Nanobody Side Chains at a Mixed Strand-and-Helix Face of a DUF167 Domain-Containing Protein

The site on this target poses a mixed chemical problem. Greasy side chains from its strands and from the end of a helix lie close to acidic, basic and amide groups. A binder has to cover the nonpolar surface while giving the charged and polar groups suitable partners. The binder here is a nanobody, a single antibody domain with three variable loops (CDR1 to CDR3) on a framework. The structures and binding effects below are all model predictions, not experimental findings.

Target, DUF167 domain-containing protein: MKKTIEVFVKTDQPEFRIEQKEGRTIIFLRAKPENDAANRELVNELRKIYKDVKLLRGFNSKRKTLLIDE
Starting nanobody: EVQLVESGGGVVQPGGSLRLSCVASRIDFSSKAMAWYRQTPGNQRDWLATISRWGNTLYADSVKGRFTVSRDNAKNTVYLQMNSLRPEDTALYYCRDFPGPYWGQGTLVTVSS

Predicted structure:
């Protein structure tokens, strides 16, 4: 089953975390603010719990749209 | 209406263990990832663990090795086994469907000597 979700990322953080604030999902990434590194960490971490994860939009933005295959 | 109801909270000594349950109703539980969070007064809710519909898990660094999330889809229930509890684990514990939007009302865990 595939669906899209919107997440907001914060880079250069001491640990990976998945937080909820004001109806938003905020994902804390260890990677530096280089978009390739942060985008890889985001996708790889979420693939630990989902069958597949792809970044659809927001490659250079804090606001990311992900395609999730559950 | 969707309901998530946490239970199993209580008072426990440091080093002790506690098992929390969250029973979901009026939701397609077996199609949902579920997550546990906790909250202390004056702070936002902190993520602890997420479990996929198939049982794959992801943990916050602060609880890896001490907490285990599990689920029983036949009972519409997600569990949090908490071992080696510390005073800083004192909080109101919430379950949630991931990534939302539903929350339980919370169950209080107090770790003190």
């Amino acid at each position: 089953m595939k669906k899209t979700i919107e997440v907001f990322v914060k880079t250069d953080q001491p640990e990976f975390r998945i937080e909820q604030k004001e109806g938003r999902t905020i994902i804390f990434l260890r990677a530096k603010p280089e978009n390739d590194a942060a985008n890889r960490e985001l996708v790889n971490e979420l693939r630990k719990i989902y069958k597949d994860v792809k970044l659809l939009r927001g490659f250079n933005s804090k606001r990311k749209t992900l395609l999730i295959d559950e | 209406e969707v309901q998530l109801v946490e239970s199993g909270g209580g008072v426990v000594q440091p080093g002790g263990s506690l098992r929390l349950s969250c029973v979901a109703s009026r939701i397609d539980f077996s199609s949902k990832a579920m997550a546990w969070y906790r909250q202390t007064p004056g702070n936002q809710r902190d993520w602890l663990a997420t479990i996929s519909r198939w049982g794959n898990t992801l943990y916050a660094d602060s609880v890896k090795g001490r907490f285990t999330v599990s689920r029983d889809n036949a009972k519409n229930t997600v569990y949090l086994q908490m071992n080696s509890l510390r005073p800083e684990d004192t909080a109101l514990y919430y379950c949630r469907d991931f990534p939302g939007p539903y929350w339980g009302q919370g169950t209080l865990v107090t770790v003190s000597s």

Residues are numbered sequentially along each chain, not by an antibody scheme. In the starting model, the nanobody's CDR2 lies over target Lys48, Ile49 and Glu70, and its CDR3 reaches target Ile18, Gln20 and Tyr50. Framework residues contribute too: binder Asp46 pairs with target Arg17, and binder Asp61 with target Arg30. Each variant below is compared with the current lead, which at first is this starting design.

1. Variant 1 places leucine in place of Phe98, a CDR3 residue whose ring rests on target Ile18 and Tyr50. Record for this change: predicted outcome, a plain loss of affinity. The current lead stands. The model gives no reliable placement for Leu98, so its contacts cannot be read. Leucine is nonpolar but lacks the aromatic ring, which may matter beside Tyr50.

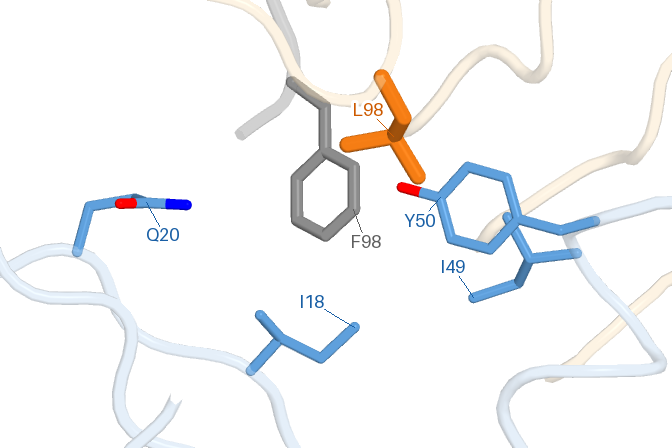
Leucine in place of Phe98, with the old side chain in gray, the new one in orange and target Ile18, Gln20, Ile49 and Tyr50 in blue. Only one of the repeated predictions is pictured each time, with dashes for its possible hydrogen bonds; only those that persist from model to model count as bonds in the text.

2. Variant 2 places phenylalanine in place of Thr50, a small CDR2 residue that touches target Ile49. The variant is annotated as affinity-lowering, a plain predicted drop, and is not carried forward. No dependable pose emerges for Phe50. The likely problem is size, since a large ring replaces a small side chain close to the target.

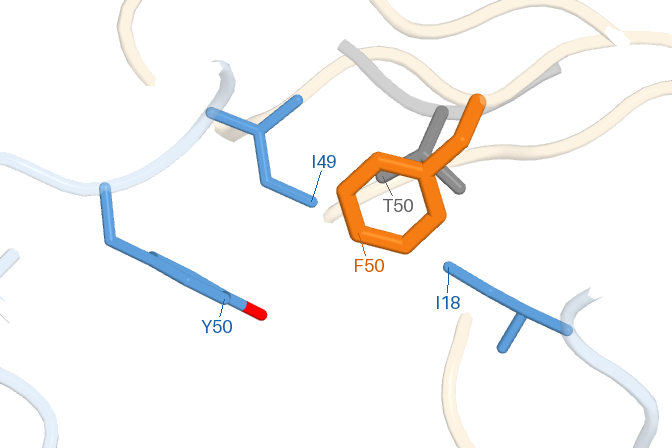
Phenylalanine in place of Thr50, near target Ile18, Ile49 and Tyr50.

3. Variant 3 combines two changes: glutamine in place of Leu58 and histidine in place of Pro99. Leu58, in CDR2, covers target Lys48 and Ile49; Pro99, in CDR3, makes only light contact with target Ile5, Gln20 and Thr25. Together the changes probably impair binding, by a large predicted margin, and the current lead stays. Neither new side chain is placed with confidence. Both bring polarity to partly nonpolar surroundings, but the pair cannot show which change does the harm.

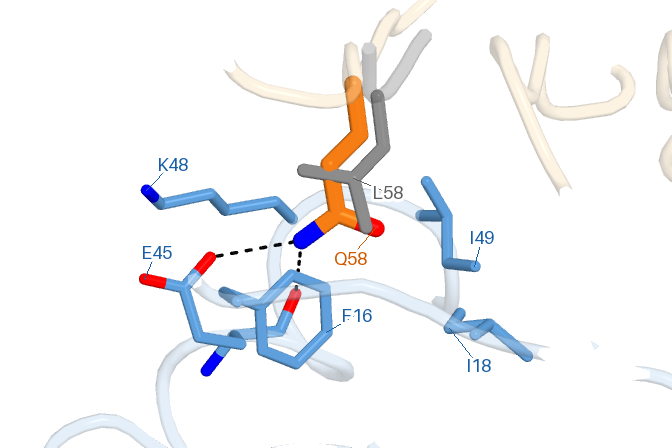
Glutamine in place of Leu58, near target Phe16, Ile18, Glu45, Lys48 and Ile49.

4. Variant 4 also makes two changes, both in CDR2: phenylalanine in place of Ser52 and lysine in place of Trp54. Ser52 sits against target Ile49, and Trp54 lies on target Glu70. With both tried at once, binding to the target drops sharply, per model, and neither is kept. The new contacts are unresolved. Lysine could in principle attract Glu70, so charge alone does not account for the result, and the two effects remain entangled.

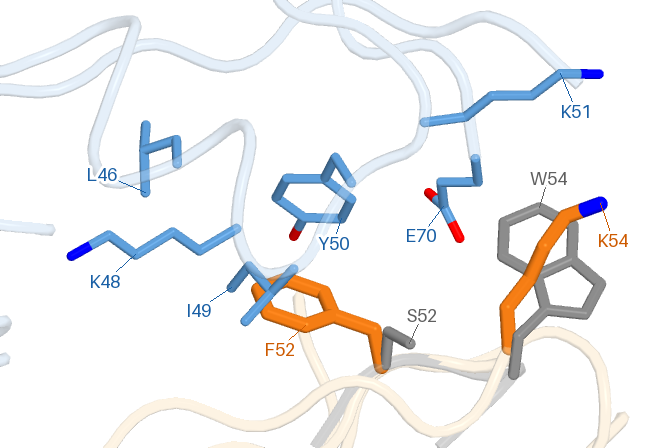
Phenylalanine in place of Ser52 and lysine in place of Trp54, laid onto the earlier design's pose, with target Leu46, Lys48, Ile49, Tyr50, Lys51 and Glu70.

5. Variant 5 places lysine in place of Ser52, the CDR2 residue resting against target Ile49. Record for this change: predicted outcome, a plain loss of affinity. The current lead is unchanged. Lys52 has no trustworthy pose. A long, charged chain in place of a small one probably suits the surroundings of nonpolar Ile49 poorly.

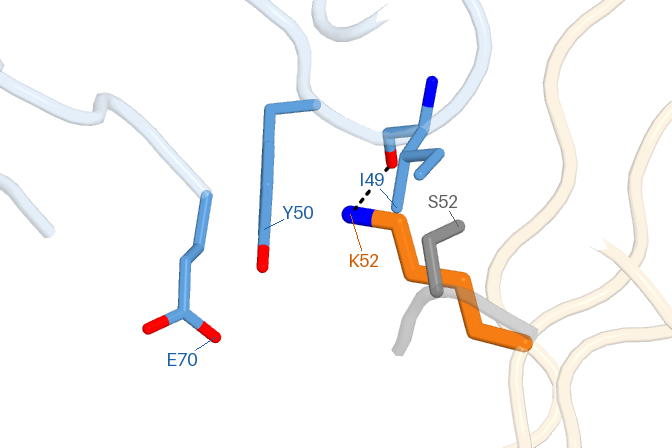
Lysine in place of Ser52, near target Ile49, Tyr50 and Glu70.

6. Variant 6 places proline in place of Leu58, which covers target Lys48 and Ile49 from CDR2. The variant is annotated as affinity-enhancing, a plain predicted gain, and becomes the current lead. Pro58 keeps both contacts. Elsewhere, binder Gln44 now touches target Glu19, and the backbones of binder Arg45 and Trp47 hydrogen-bond with those of target Gln20 and Ile18. In exchange, binder Tyr37 loses its hydrogen bonds to Ile18 and Gln20, and Trp47 its contact with Arg17. Proline preserves the nonpolar cover, but the contacts do not settle why it outranks leucine.

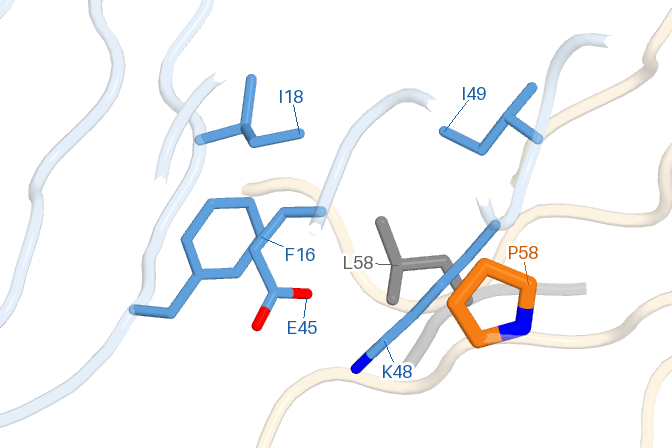
Proline in place of Leu58, near target Phe16, Ile18, Glu45, Lys48 and Ile49.

7. Variant 7 places tyrosine in place of Arg53, a CDR2 residue whose side chain hydrogen-bonds to the backbone of target Glu70. The change probably makes little or no difference to binding, as predicted, and is not carried forward. Tyr53 gives up the hydrogen bond and lies against target Lys51 and Glu70 instead. One kind of contact seems to offset the other.

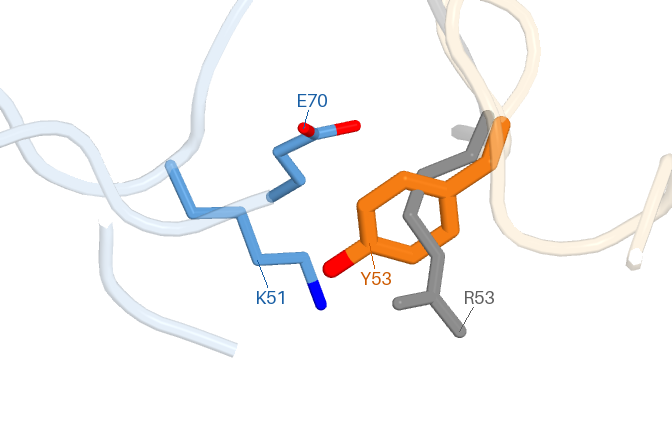
Tyrosine in place of Arg53, near target Lys51 and Glu70.

8. Variant 8 places phenylalanine in place of Ser52, this time as a single change on the current lead, where Ser52 still touches target Ile49. With this change tried, binding to the target drops sharply, per model, and serine stays. Phe52 cannot be placed reliably. Lysine also ranks lower here, so the shared fault may be bulk rather than polarity.

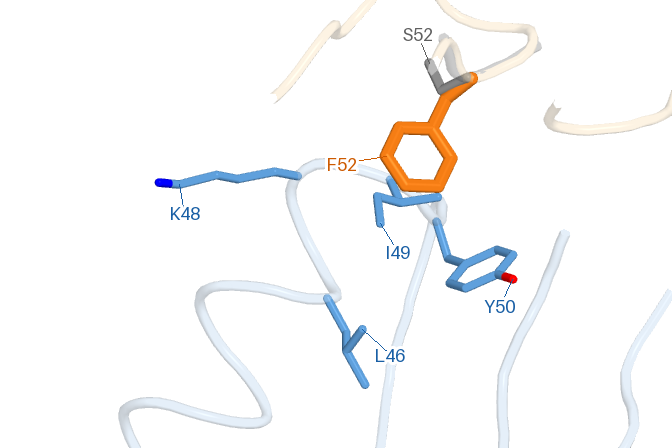
Phenylalanine in place of Ser52, laid onto the earlier design's pose, with target Leu46, Lys48, Ile49 and Tyr50.

9. Variant 9 pairs threonine in place of Trp54 with tyrosine in place of Phe98. In the current lead, Trp54 in CDR2 has slight contact with target Lys51 and Glu70. Phe98 in CDR3 covers target Ile18, Ile49 and Tyr50, and its backbone hydrogen-bonds to Tyr50. Record for the pair: predicted outcome, a large loss of affinity. Neither change is kept, and neither new residue has a clear pose. The added hydroxyl at position 98 may sit badly among nonpolar groups, though the loss of Trp54 could also contribute.

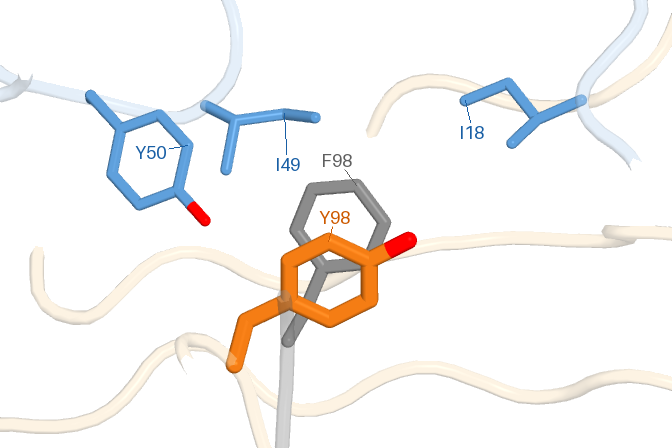
Tyrosine in place of Phe98, laid onto the earlier design's pose, with target Ile18, Ile49 and Tyr50.

10. Variant 10 pairs lysine in place of Pro58 with tyrosine in place of Gly100. Pro58 rests on target Lys48 and Ile49, while Gly100, in CDR3, comes only marginally near target Lys3. The variant is annotated as strongly affinity-lowering, by prediction, and the current lead stands. The model does not resolve either new side chain. Lys58 would bring positive charge towards Lys48, a plausible penalty, but Tyr100 may share the blame.

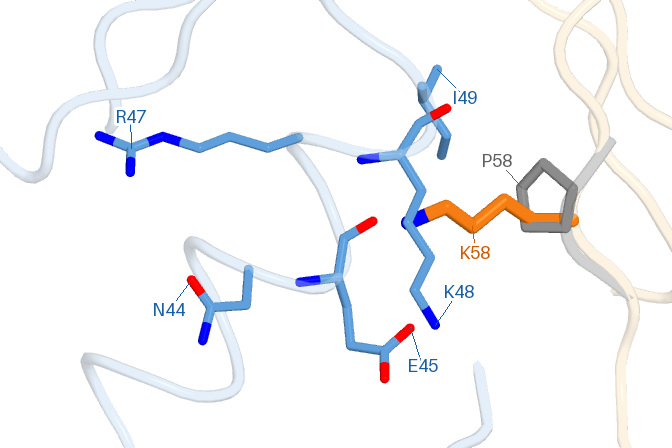
Lysine in place of Pro58, laid onto the earlier design's pose, with target Asn44, Glu45, Arg47, Lys48 and Ile49.

11. Variant 11 places lysine in place of Phe98, the CDR3 residue lying over target Ile18, Ile49 and Tyr50. This change probably impairs binding, with a large predicted loss, and phenylalanine is retained. Lys98 lacks a credible pose. Exchanging an aromatic ring for a charged chain likely sacrifices nonpolar cover.

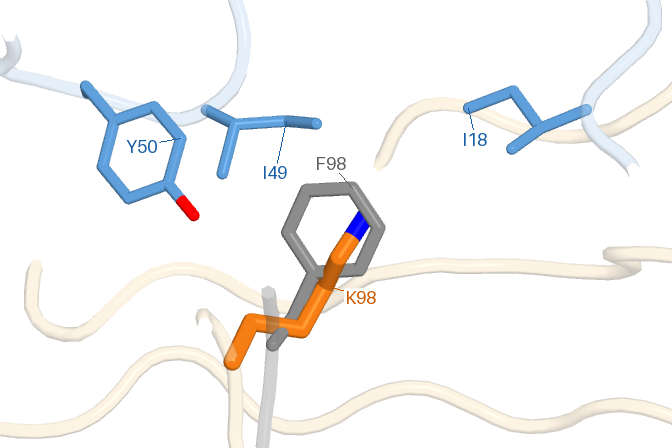
Lysine in place of Phe98, laid onto the earlier design's pose, with target Ile18, Ile49 and Tyr50.

12. Variant 12 places phenylalanine in place of Pro99, a CDR3 residue touching target Ile5 and Tyr50. With this change tried, binding to the target rises by a large margin, per model, and the variant becomes the current lead. Phe99 keeps both contacts and adds target Val7, Thr25 and Ile68. Binder Lys32 also forms a salt bridge with target Glu70, binder Ala33 touches Tyr50, and binder Tyr37 hydrogen-bonds to Gln20. The larger aromatic side chain probably helps by covering more nonpolar surface.

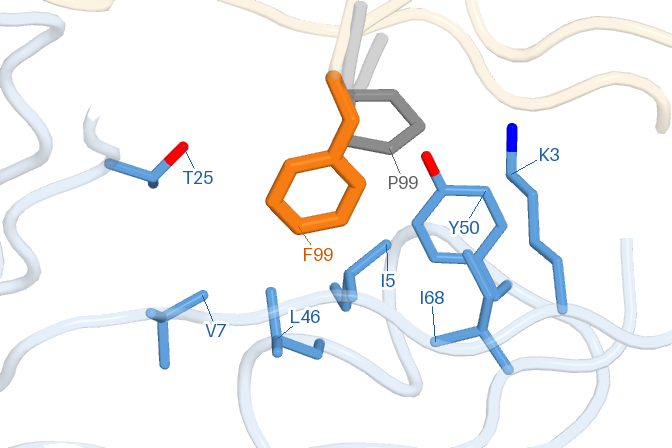
Phenylalanine in place of Pro99, near target Lys3, Ile5, Val7, Thr25, Leu46, Tyr50 and Ile68.

13. Variant 13 pairs isoleucine in place of Pro58 with threonine in place of Gly100. Pro58 covers target Lys48 and Ile49; Gly100 has no steady target contact. Record for the pair: predicted outcome, no clear change in affinity. The current lead stays. Ile58 keeps the contacts of proline, and Thr100 makes none that persist. Binder Gln44 gains a hydrogen bond to target Glu19, while binder Asn56 loses one to the backbone of Lys48. Binder Phe98 shifts from Ile18 towards Ile5 and Thr25, and binder Arg96 no longer rests on Gln20. These gains and losses may roughly cancel.

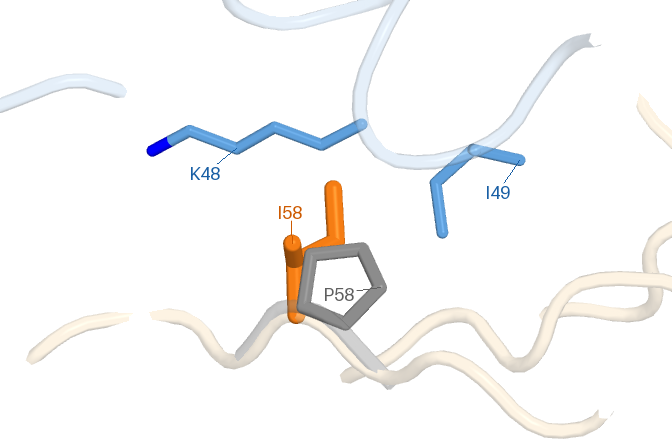
Isoleucine in place of Pro58, near target Lys48 and Ile49.

14. Variant 14 places tryptophan in place of Arg96, a CDR3 residue that both hydrogen-bonds to target Gln20 and lies against it. The variant is annotated as affinity-lowering, with a large predicted drop, and arginine stays. Trp96 still covers Gln20 but no longer hydrogen-bonds to it, a likely cost at a polar residue. Nearby contacts also rearrange, with binder Ser52 leaving Ile49 and binder Trp47 leaving Phe16.

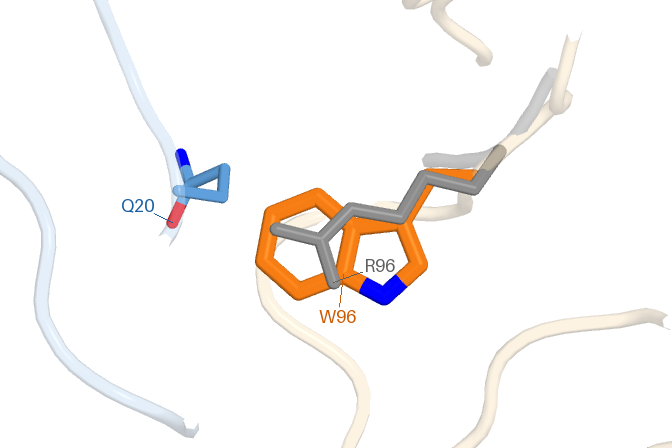
Tryptophan in place of Arg96, near target Gln20.

15. Variant 15 pairs isoleucine in place of Asp28 with isoleucine in place of Pro58. Asp28, in CDR1, has no steady target contact; Pro58 again covers target Lys48 and Ile49. The pair probably improves binding, a plain predicted gain, and both changes enter the current lead. Ile58 holds the same two contacts, and Ile28 still makes none. Binder Phe98 and Phe99 now reach target Leu46, and binder Gln44 hydrogen-bonds to Glu19. Binder Tyr37 and Asn56 lose hydrogen bonds to Gln20 and the Lys48 backbone, and Phe99 leaves Val7. The contacts do not show how the gain divides between the two changes.

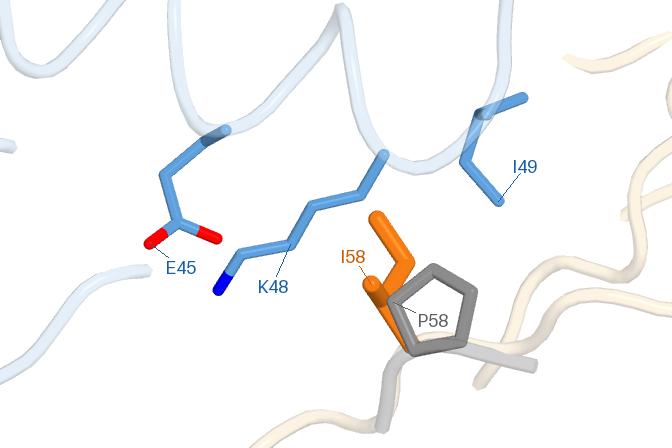
Isoleucine in place of Pro58, near target Glu45, Lys48 and Ile49.

16. Variant 16 places tyrosine in place of Phe99, the CDR3 residue now touching target Ile5, Thr25, Leu46 and Tyr50. With this change tried, binding to the target drops sharply, per model, and phenylalanine is kept. No firm pose is available for Tyr99. The two side chains differ by a single hydroxyl, so its polarity in a largely nonpolar setting is the likeliest cause.

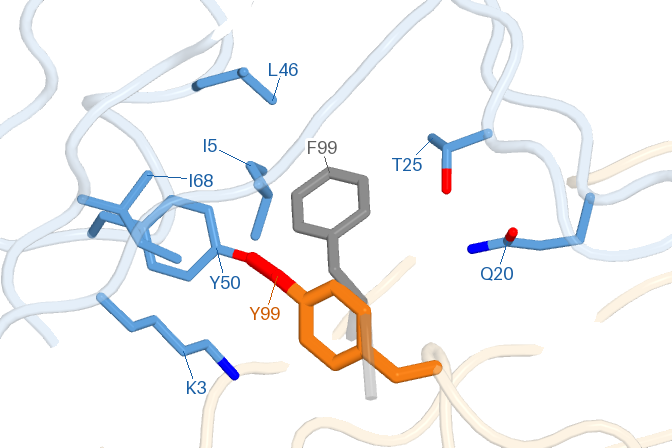
Tyrosine in place of Phe99, near target Lys3, Ile5, Gln20, Thr25, Leu46, Tyr50 and Ile68.

The overall best design is variant 15, which differs from the start by isoleucine at positions 28 and 58 and phenylalanine at position 99. It is predicted to bind far better than the starting design.

Final nanobody: EVQLVESGGGVVQPGGSLRLSCVASRIIFSSKAMAWYRQTPGNQRDWLATISRWGNTIYADSVKGRFTVSRDNAKNTVYLQMNSLRPEDTALYYCRDFFGPYWGQGTLVTVSS

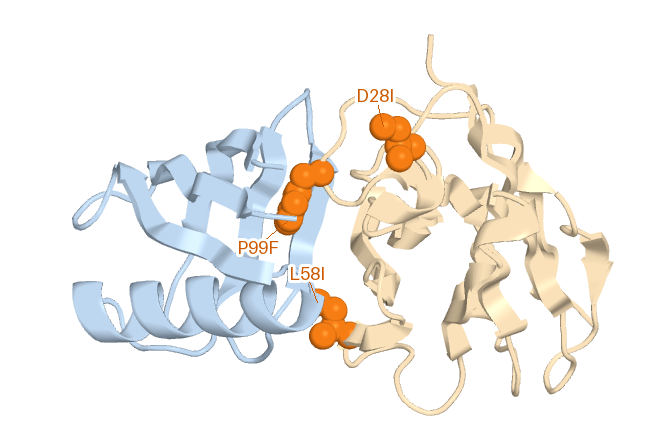
The whole final complex, with the target in pale blue, the binder in pale orange and the side chains that differ from the start as orange spheres.

What this target wants from a binder, as far as the predictions favor it, is a nonpolar core with a polar rim. In CDR3, position 99 favors phenylalanine, which covers target Ile5, Thr25, Leu46 and Tyr50; tyrosine is predicted to be much worse, and histidine fares badly in a paired test. Position 98 also favors phenylalanine, against target Ile18, Leu46 and Tyr50. Leucine and lysine rank lower there, as does tyrosine when paired with another change.

In CDR2, position 58 favors a nonpolar side chain over target Lys48 and Ile49. Proline outranks leucine, and isoleucine is acceptable, though it is tested only in pairs; glutamine and lysine appear only in pairs that fare much worse. Positions 50 and 52 favor the small threonine and serine beside Ile49, and the bulkier replacements tried are best avoided. Position 53 tolerates either arginine or tyrosine.

At the rim, Arg96 is favored for its hydrogen bond to target Gln20. The final model also pairs binder Lys32 with target Glu70, binder Asp97 with target Lys3, and binder Asp61 with target Arg30. Those charged pairs are sensible to preserve, but no variant tests them directly. The value of isoleucine at position 28 remains open, because it makes no steady contact and is never tried alone.